# Fitting a minibinder to a charged surface on a CheY-like receiver domain

A surface that mixes acidic and basic side chains with exposed nonpolar ones poses an awkward chemical problem. A binder has to cover the nonpolar atoms while giving nearby charges either a partner or access to water. Here that surface belonged to a bacterial CheY-like response regulator receiver domain, and the binder was a 64-residue minibinder.

Target sequence: MRILLVDDEVELVSAMAERLNMRGVNADYVTCGKSAVEKARECHYDVMVVDLRMPGMDGIEVMKLVKEISPDTGFVFLTGYGSEEQKSASEAAGANCYLMKPVKISLLMEKIDAAAQAACTLSE

Starting binder: SRLRRRAQRAEARLLAREARRRGLYSREEVEELVREYFERQEIGPEEFDFDEVVELAYERVRAQ

In silico complex, binder last:
Amino acid sequence: MRILLVDDEVELVSAMAERLNMRGVNADYVTCGKSAVEKARECHYDVMVVDLRMPGMDGIEVMKLVKEISPDTGFVFLTGYGSEEQKSASEAAGANCYLMKPVKISLLMEKIDAAAQAACTLSE
Amino acid sequence: SRLRRRAQRAEARLLAREARRRGLYSREEVEELVREYFERQEIGPEEFDFDEVVELAYERVRAQ
Repeated sequence: MRILLVDDEVELVSAMAERLNMRGVNADYVTCGKSAVEKARECHYDVMVVDLRMPGMDGIEVMKLVKEISPDTGFVFLTGYGSEEQKSASEAAGANCYLMKPVKISLLMEKIDAAAQAACTLSE
Repeated sequence: SRLRRRAQRAEARLLAREARRRGLYSREEVEELVREYFERQEIGPEEFDFDEVVELAYERVRAQ
């Protein structure tokens, strides 16, 4: 399984990537939405874990653009709020699931696995 | 393991940055920050060594 983490906080996203790699998950990271879209053109990711709020291109826009390139990629969104507004926006945009920050690694791995399986089922 | 040590260094960088942002410079203050973080992240001794992460984070705070 190959995943891409997308978050503009480099210390946070790099630490998350290292913890996932310790657990045998092949995790890359980028720090902006434009780079995430470019990565999707370069190789296939089974799941992208994307921060909803980023300067410039936000997480929902990243998902829309990536789905045009790779319809089979699953998505997990990270949010800083437990608000119904952010949850509703991510669900309306077709997100497979979302997590509230601060993110626990065990729950993140569960959501990544679920997002990967949902994408695989859809592509059948 | 090498992956564990690399991951601990990444956590230490994150925690040192947070410590400086909060104005925490003593060893005791950094230790309390790391303890709070480990609790919130549910990090146990099987994943990271608490004392090693505290030492690494504190060394970075002091080096600045």

All structures and changes in binding described here were predicted, and none was measured. Each trial made replacements in the baseline, meaning the best design up to that point.

## 1. A7V/L14F

With A7V/L14F in its first helix, the design was expected to be a much weaker binder. Binder Ala7 had rested against target Glu18 and Met22, and binder Leu14 against target Glu11 and Leu12. The variant could not be placed reliably on the target. Crowding by either larger side chain was plausible, but their effects could not be separated.

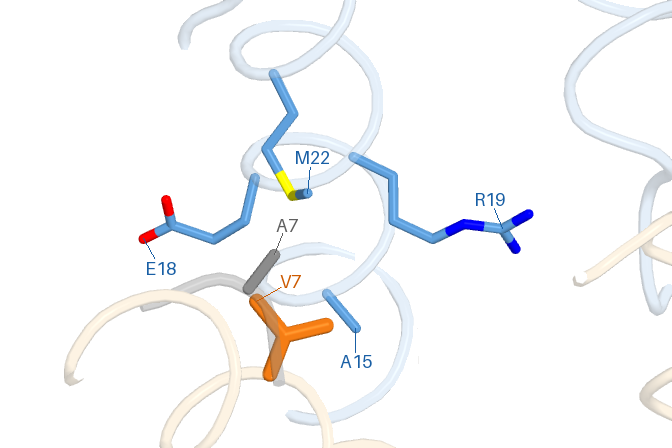
Binder replacement A7V, with the old side chain in gray, the new one in orange, and target Ala15, Glu18, Arg19 and Met22 in blue. Each close-up shows one of several predicted models, with close polar atoms joined by dashes; the text goes by what most predictions agree on, which may be fewer bonds.

## 2. R17H

R17H, further along the first helix, was predicted to give a stronger binder and became the baseline. Binder Arg17 had formed a salt bridge with target Glu11, whereas histidine lay against that residue without one. Binder Glu11 also gained contact with target Arg19, and binder Leu14 with target Ala15. The helix may have settled more closely in this design, though the contacts gave no firm explanation.

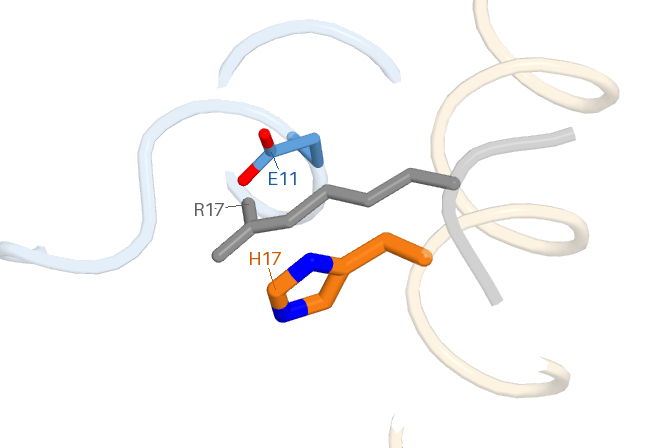
Binder replacement R17H beside target Glu11.

## 3. A7T/H17Y

The first-helix pair A7T/H17Y was expected to make a far weaker binder and was dropped. Binder Ala7 had touched target Glu18 and Met22, and binder His17 target Glu11, but no dependable bound arrangement emerged afterwards. Threonine's branched side chain suits helices less well than alanine's, and tyrosine is bulkier than histidine, so either could have contributed.

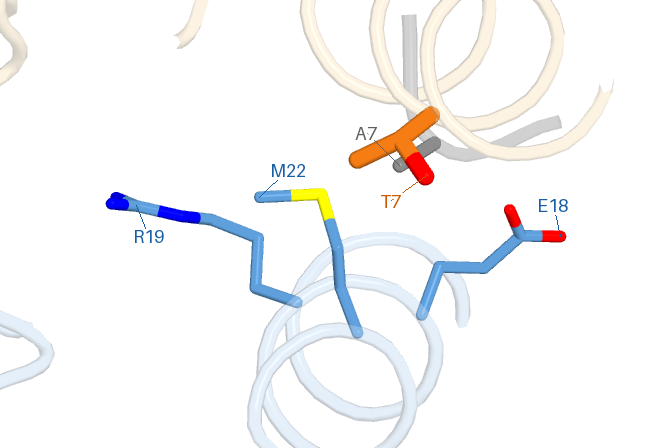
Binder replacement A7T with target Glu18, Arg19 and Met22.

## 4. E11S/Y37D

E11S/Y37D, one replacement in each of the first two helices, yielded a stronger predicted binder, and both were carried forward. Binder Glu11 had leaned on target Arg19, which binder Tyr37 only grazed. Now Ser11 made a hydrogen bond to that arginine and Asp37 a salt bridge, plausibly a better match for its charged guanidinium group.

Binder Gln41, Ile43 and Glu47 gave up their interactions with target Arg19. Binder Gln41 gained hydrogen bonds with target Arg23 and the backbone of target Ile105, and binder Leu3 reached target Asn21. Neither replacement could be credited alone.

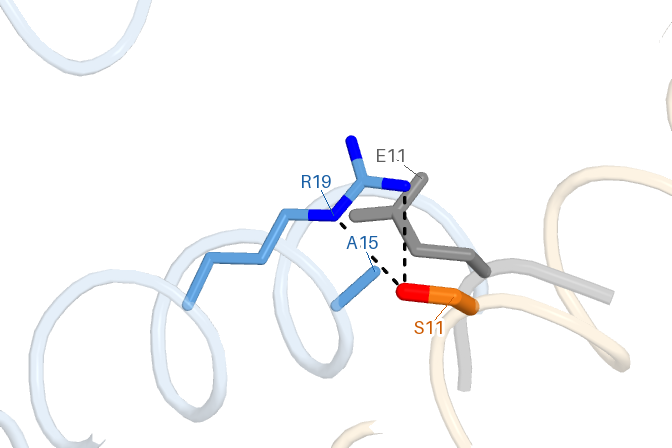
Binder replacement E11S near target Ala15 and Arg19.

## 5. L3Y

On its own, L3Y near the start of the first helix was expected to produce a much weaker binder, so leucine stayed. Binder Leu3 had fitted against target Asn21 and Met22, while tyrosine only brushed the methionine. The rigid ring probably could not follow the surface that the smaller aliphatic side chain had covered.

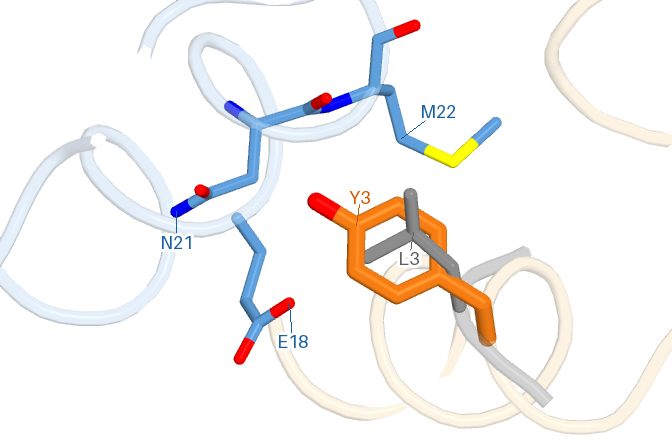
Binder replacement L3Y with target Glu18, Asn21 and Met22.

## 6. L14Q

A far weaker binder was predicted for L14Q in the first helix, and the baseline stood. Glutamine touched the same target residues as leucine: Glu11, Leu12 and Ala15. Elsewhere, binder Arg40 gained contact with target Pro102, and binder Gln41 lost its backbone hydrogen bond to target Arg23. The likely cost was pressing a polar amide against nonpolar atoms without a partner to replace water.

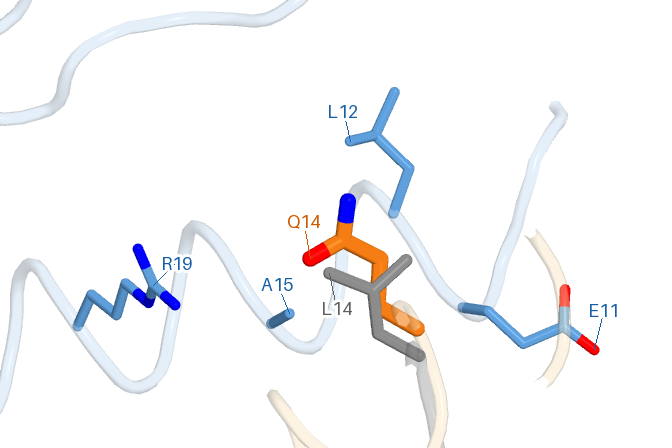
Binder replacement L14Q among target Glu11, Leu12, Ala15 and Arg19.

## 7. H17R/E18Q

H17R/E18Q, both in the first helix, left expected binding about the same and was not adopted. Binder Arg17 recovered the salt bridge to target Glu11 that histidine lacked. Binder position 18 made no lasting target contact as either glutamate or glutamine. An exposed ion pair competes with water, which may explain why it added so little.

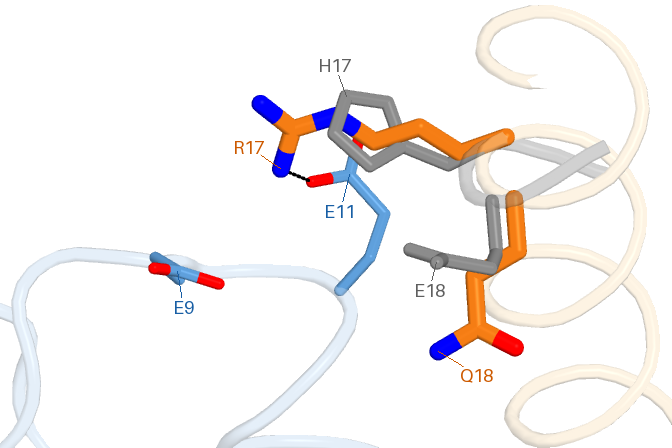
Binder replacements H17R/E18Q with target Glu9 and Glu11.

## 8. E42L/I43R

The design carrying E42L/I43R, in the loop after the second helix, was expected to be a much weaker binder and was discarded. Binder Glu42 had formed a salt bridge with target Lys104, and binder Ile43 had lightly touched target Arg19 and Arg23. The new complex was too uncertain to assign contacts. Removing an acid and adding a base beside these positive residues may have caused repulsion.

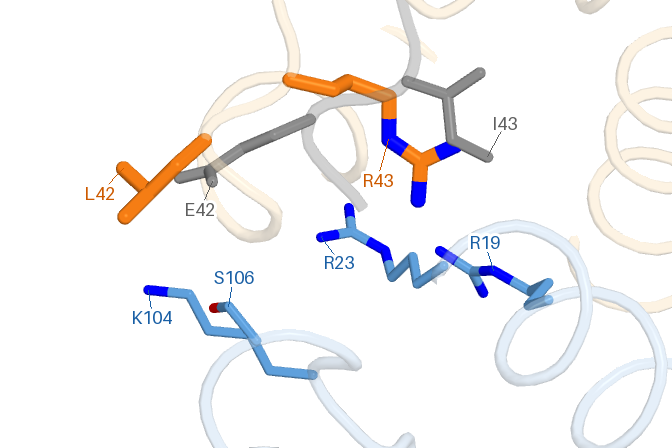
Binder replacements E42L/I43R with target Arg19, Arg23, Lys104 and Ser106.

## 9. H17R

H17R alone was predicted to give an about equally strong binder, so histidine remained. Arginine kept histidine's contact with target Glu11 and added salt bridges to target Glu9 and Glu11, to no clear benefit. Histidine's advantage in trial 2 therefore seemed to depend on the surrounding sequence, which had since acquired E11S/Y37D.

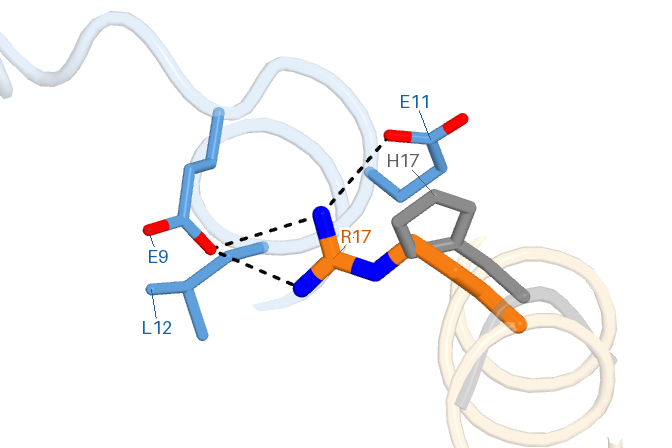
Binder replacement H17R near target Glu9, Glu11 and Leu12.

## 10. A7L/L15I

A7L/L15I in the first helix made for a far weaker predicted binder and was not kept. Binder Leu7 touched target Arg19 and Met22, where alanine had touched target Glu18 and Met22. Binder position 15 lost its faint contact with target Arg19.

Binder Leu3, Arg4 and Arg6 also lost their packing against target Asn21, Met22 and Glu18, respectively, suggesting that this end of the helix had been displaced. New contacts from binder Arg21 to target Glu9, and from binder Arg40 to target Pro102 and Ile105, apparently did not compensate.

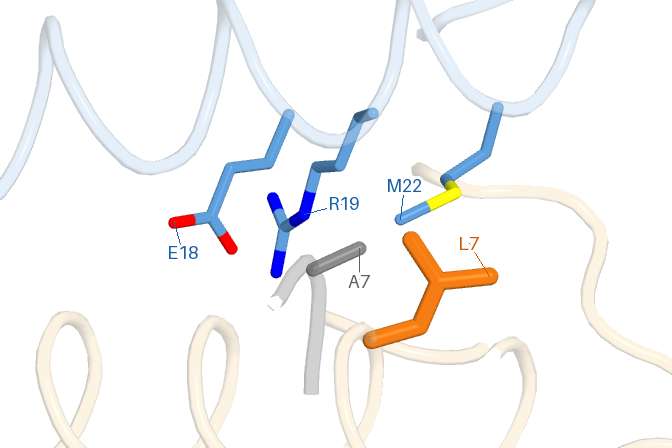
Binder replacement A7L with target Glu18, Arg19 and Met22.

## 11. R2Y

Expected binding was essentially unchanged by R2Y, and the baseline was retained. Neither arginine nor tyrosine at this first-helix position engaged the target consistently, which probably explained why such different chemistry was tolerated.

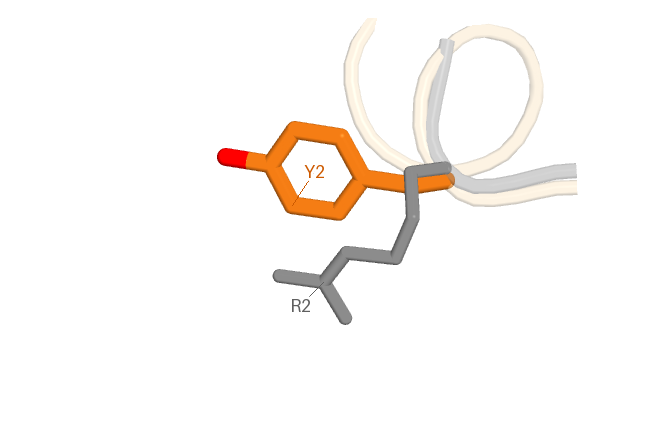
Binder replacement R2Y, with no target residue close enough to be drawn.

## 12. E31R/Q41M

E31R/Q41M in the second helix was expected to give a much weaker binder and was set aside. Binder position 31 had no stable target contact before or after. Binder Gln41 had made hydrogen bonds to the backbone of target Val103 and Ile105 and, through its own backbone, to target Arg23. Methionine instead lay against target Met16, Arg19 and Ile105.

Binder Arg40 gained contact with target Pro102, and binder Glu42 gained hydrogen bonds to target Arg23 and Ser106. Losing the glutamine amide seemed the likelier cost, although the charge reversal could also have mattered.

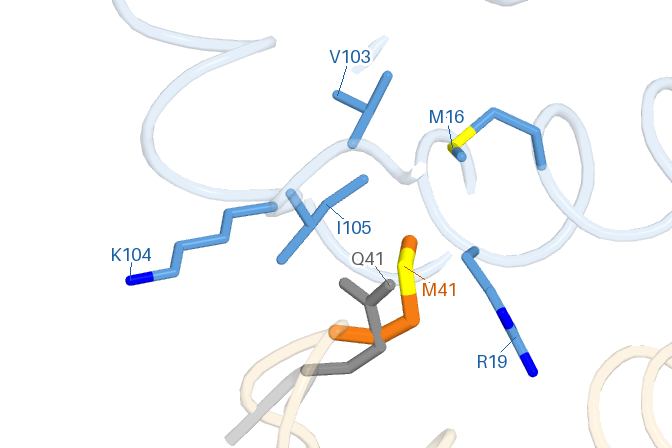
Binder replacement Q41M with target Met16, Arg19, Val103, Lys104 and Ile105.

## 13. R40M/F48M

With R40M/F48M, the design was expected to be a stronger binder and became the baseline. In the second helix, binder Arg40 had skimmed target Lys104, and methionine skimmed target Val103 and Lys104. In the loop, binder Phe48 had rested on target Arg19 and Met22, while methionine only just reached the arginine. These contacts did not explain the gain, though removing a positive charge near target Lys104 may have helped.

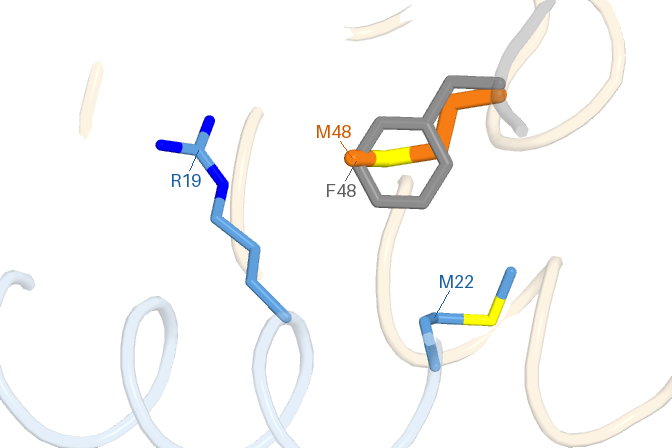
Binder replacement F48M beside target Arg19 and Met22.

## 14. A7F/M40Y

A7F/M40Y, spanning both helices, was predicted to be a weaker binder and was not carried forward. Binder Phe7 added target Asn21 to alanine's contacts. Binder Tyr40 went beyond methionine's light touch, packing against target Pro102 and Lys104 and making a hydrogen bond to the proline's backbone. However, binder Ala10 lost contact with target Ala15, so the added bulk may have disturbed the seating of the first helix.

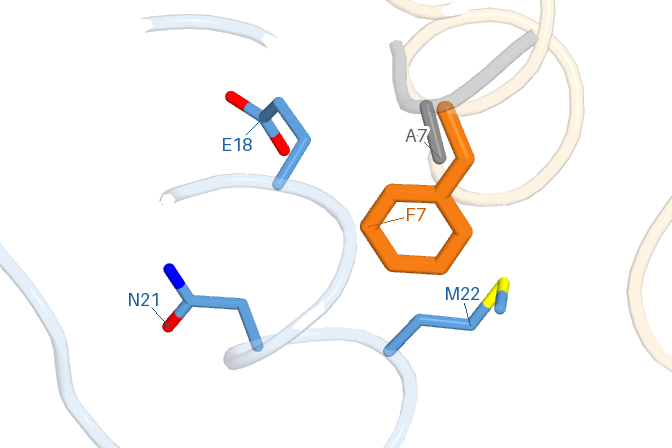
Binder replacement A7F with target Glu18, Asn21 and Met22.

## 15. A7G/Q41E

A much weaker binder was expected from A7G/Q41E, and neither replacement was kept. Binder Gly7 scarcely reached target Glu18 and Met22, which alanine's methyl group had contacted. Binder Glu41 kept the interactions with target Arg23 and Ile105 but lost the hydrogen bond to the backbone of target Val103. Glycine can destabilize a helix, and a carboxylate cannot donate a hydrogen bond as an amide can, so either might have been responsible.

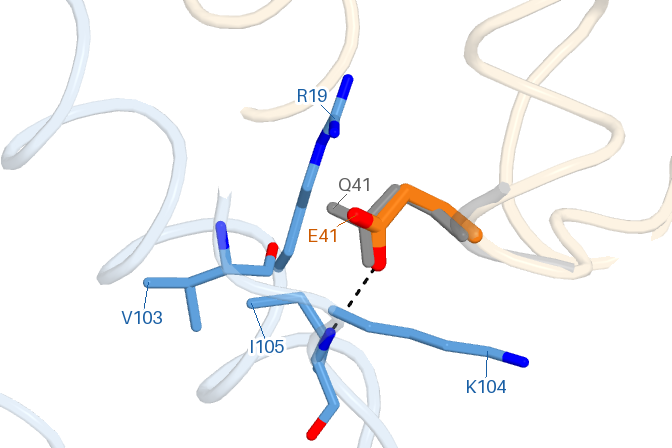
Binder replacement Q41E with target Arg19, Val103, Lys104 and Ile105.

## 16. R4Q/D37L

R4Q/D37L, again involving both helices, was expected to be a far weaker binder, leaving the baseline in place. Binder Gln4 touched target Met22 as arginine had, but binder Leu37 lost aspartate's salt bridge to target Arg19 and found no steady substitute. Binder Ser11 also lost its hydrogen bond to that arginine, which returned to binder Gln41, Ile43 and Glu47. This largely reversed the rearrangement of trial 4, suggesting that binder Asp37 had organized the network.

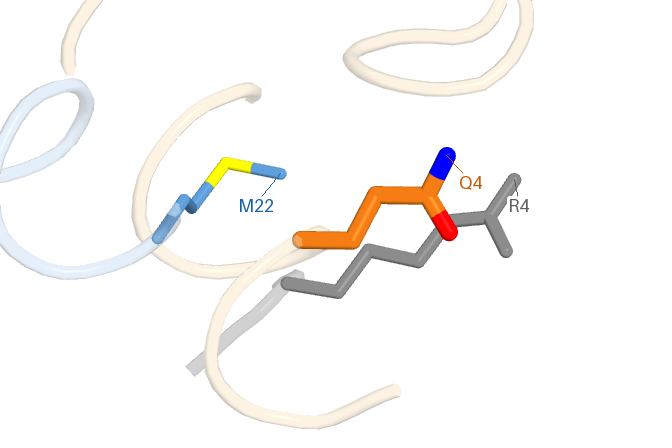
Binder replacement R4Q beside target Met22.

## The resulting design and what the target favored

The best design came from trial 13 and carried E11S/R17H/Y37D/R40M/F48M. It was expected to be a much stronger binder than the starting design, and its interface was modelled with confidence.

Final binder: SRLRRRAQRASARLLAHEARRRGLYSREEVEELVREDFEMQEIGPEEMDFDEVVELAYERVRAQ

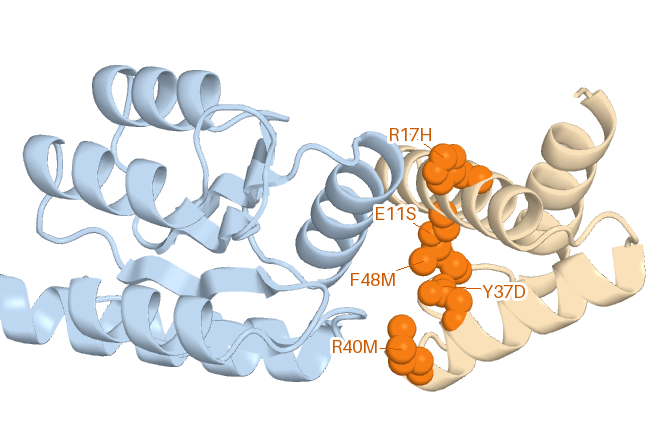
The whole final complex, with the target in pale blue, the binder in pale orange and side chains that differ from the start as orange spheres.

Along the binder's first helix, the predictions favored compact nonpolar side chains: Leu3 against target Asn21 and Met22, Ala7 against target Glu18 and Met22, and Leu14 against target Glu11, Leu12 and Ala15. Single replacements argued against tyrosine at binder position 3 and glutamine at 14. Every design that replaced binder Ala7 fared worse, though each carried a second change. Binder position 17 ultimately accepted histidine or arginine.

The favored polar arrangement put binder Ser11 and Asp37 around target Arg19, the amide of binder Gln41 against the backbone of target Val103 and Ile105, and binder Glu42 beside target Lys104. Methionines at binder positions 40 and 48 were favored together. All of these preferences rested on paired replacements, and the salt bridges from binder Arg6 to target Glu18 and binder Glu47 to target Arg23 were never tested directly.

Overall, the predictions favored keeping those polar partners, and avoiding both extra bulk at the binder's closely fitted positions 3 and 7 and added positive charge near the target's basic residues.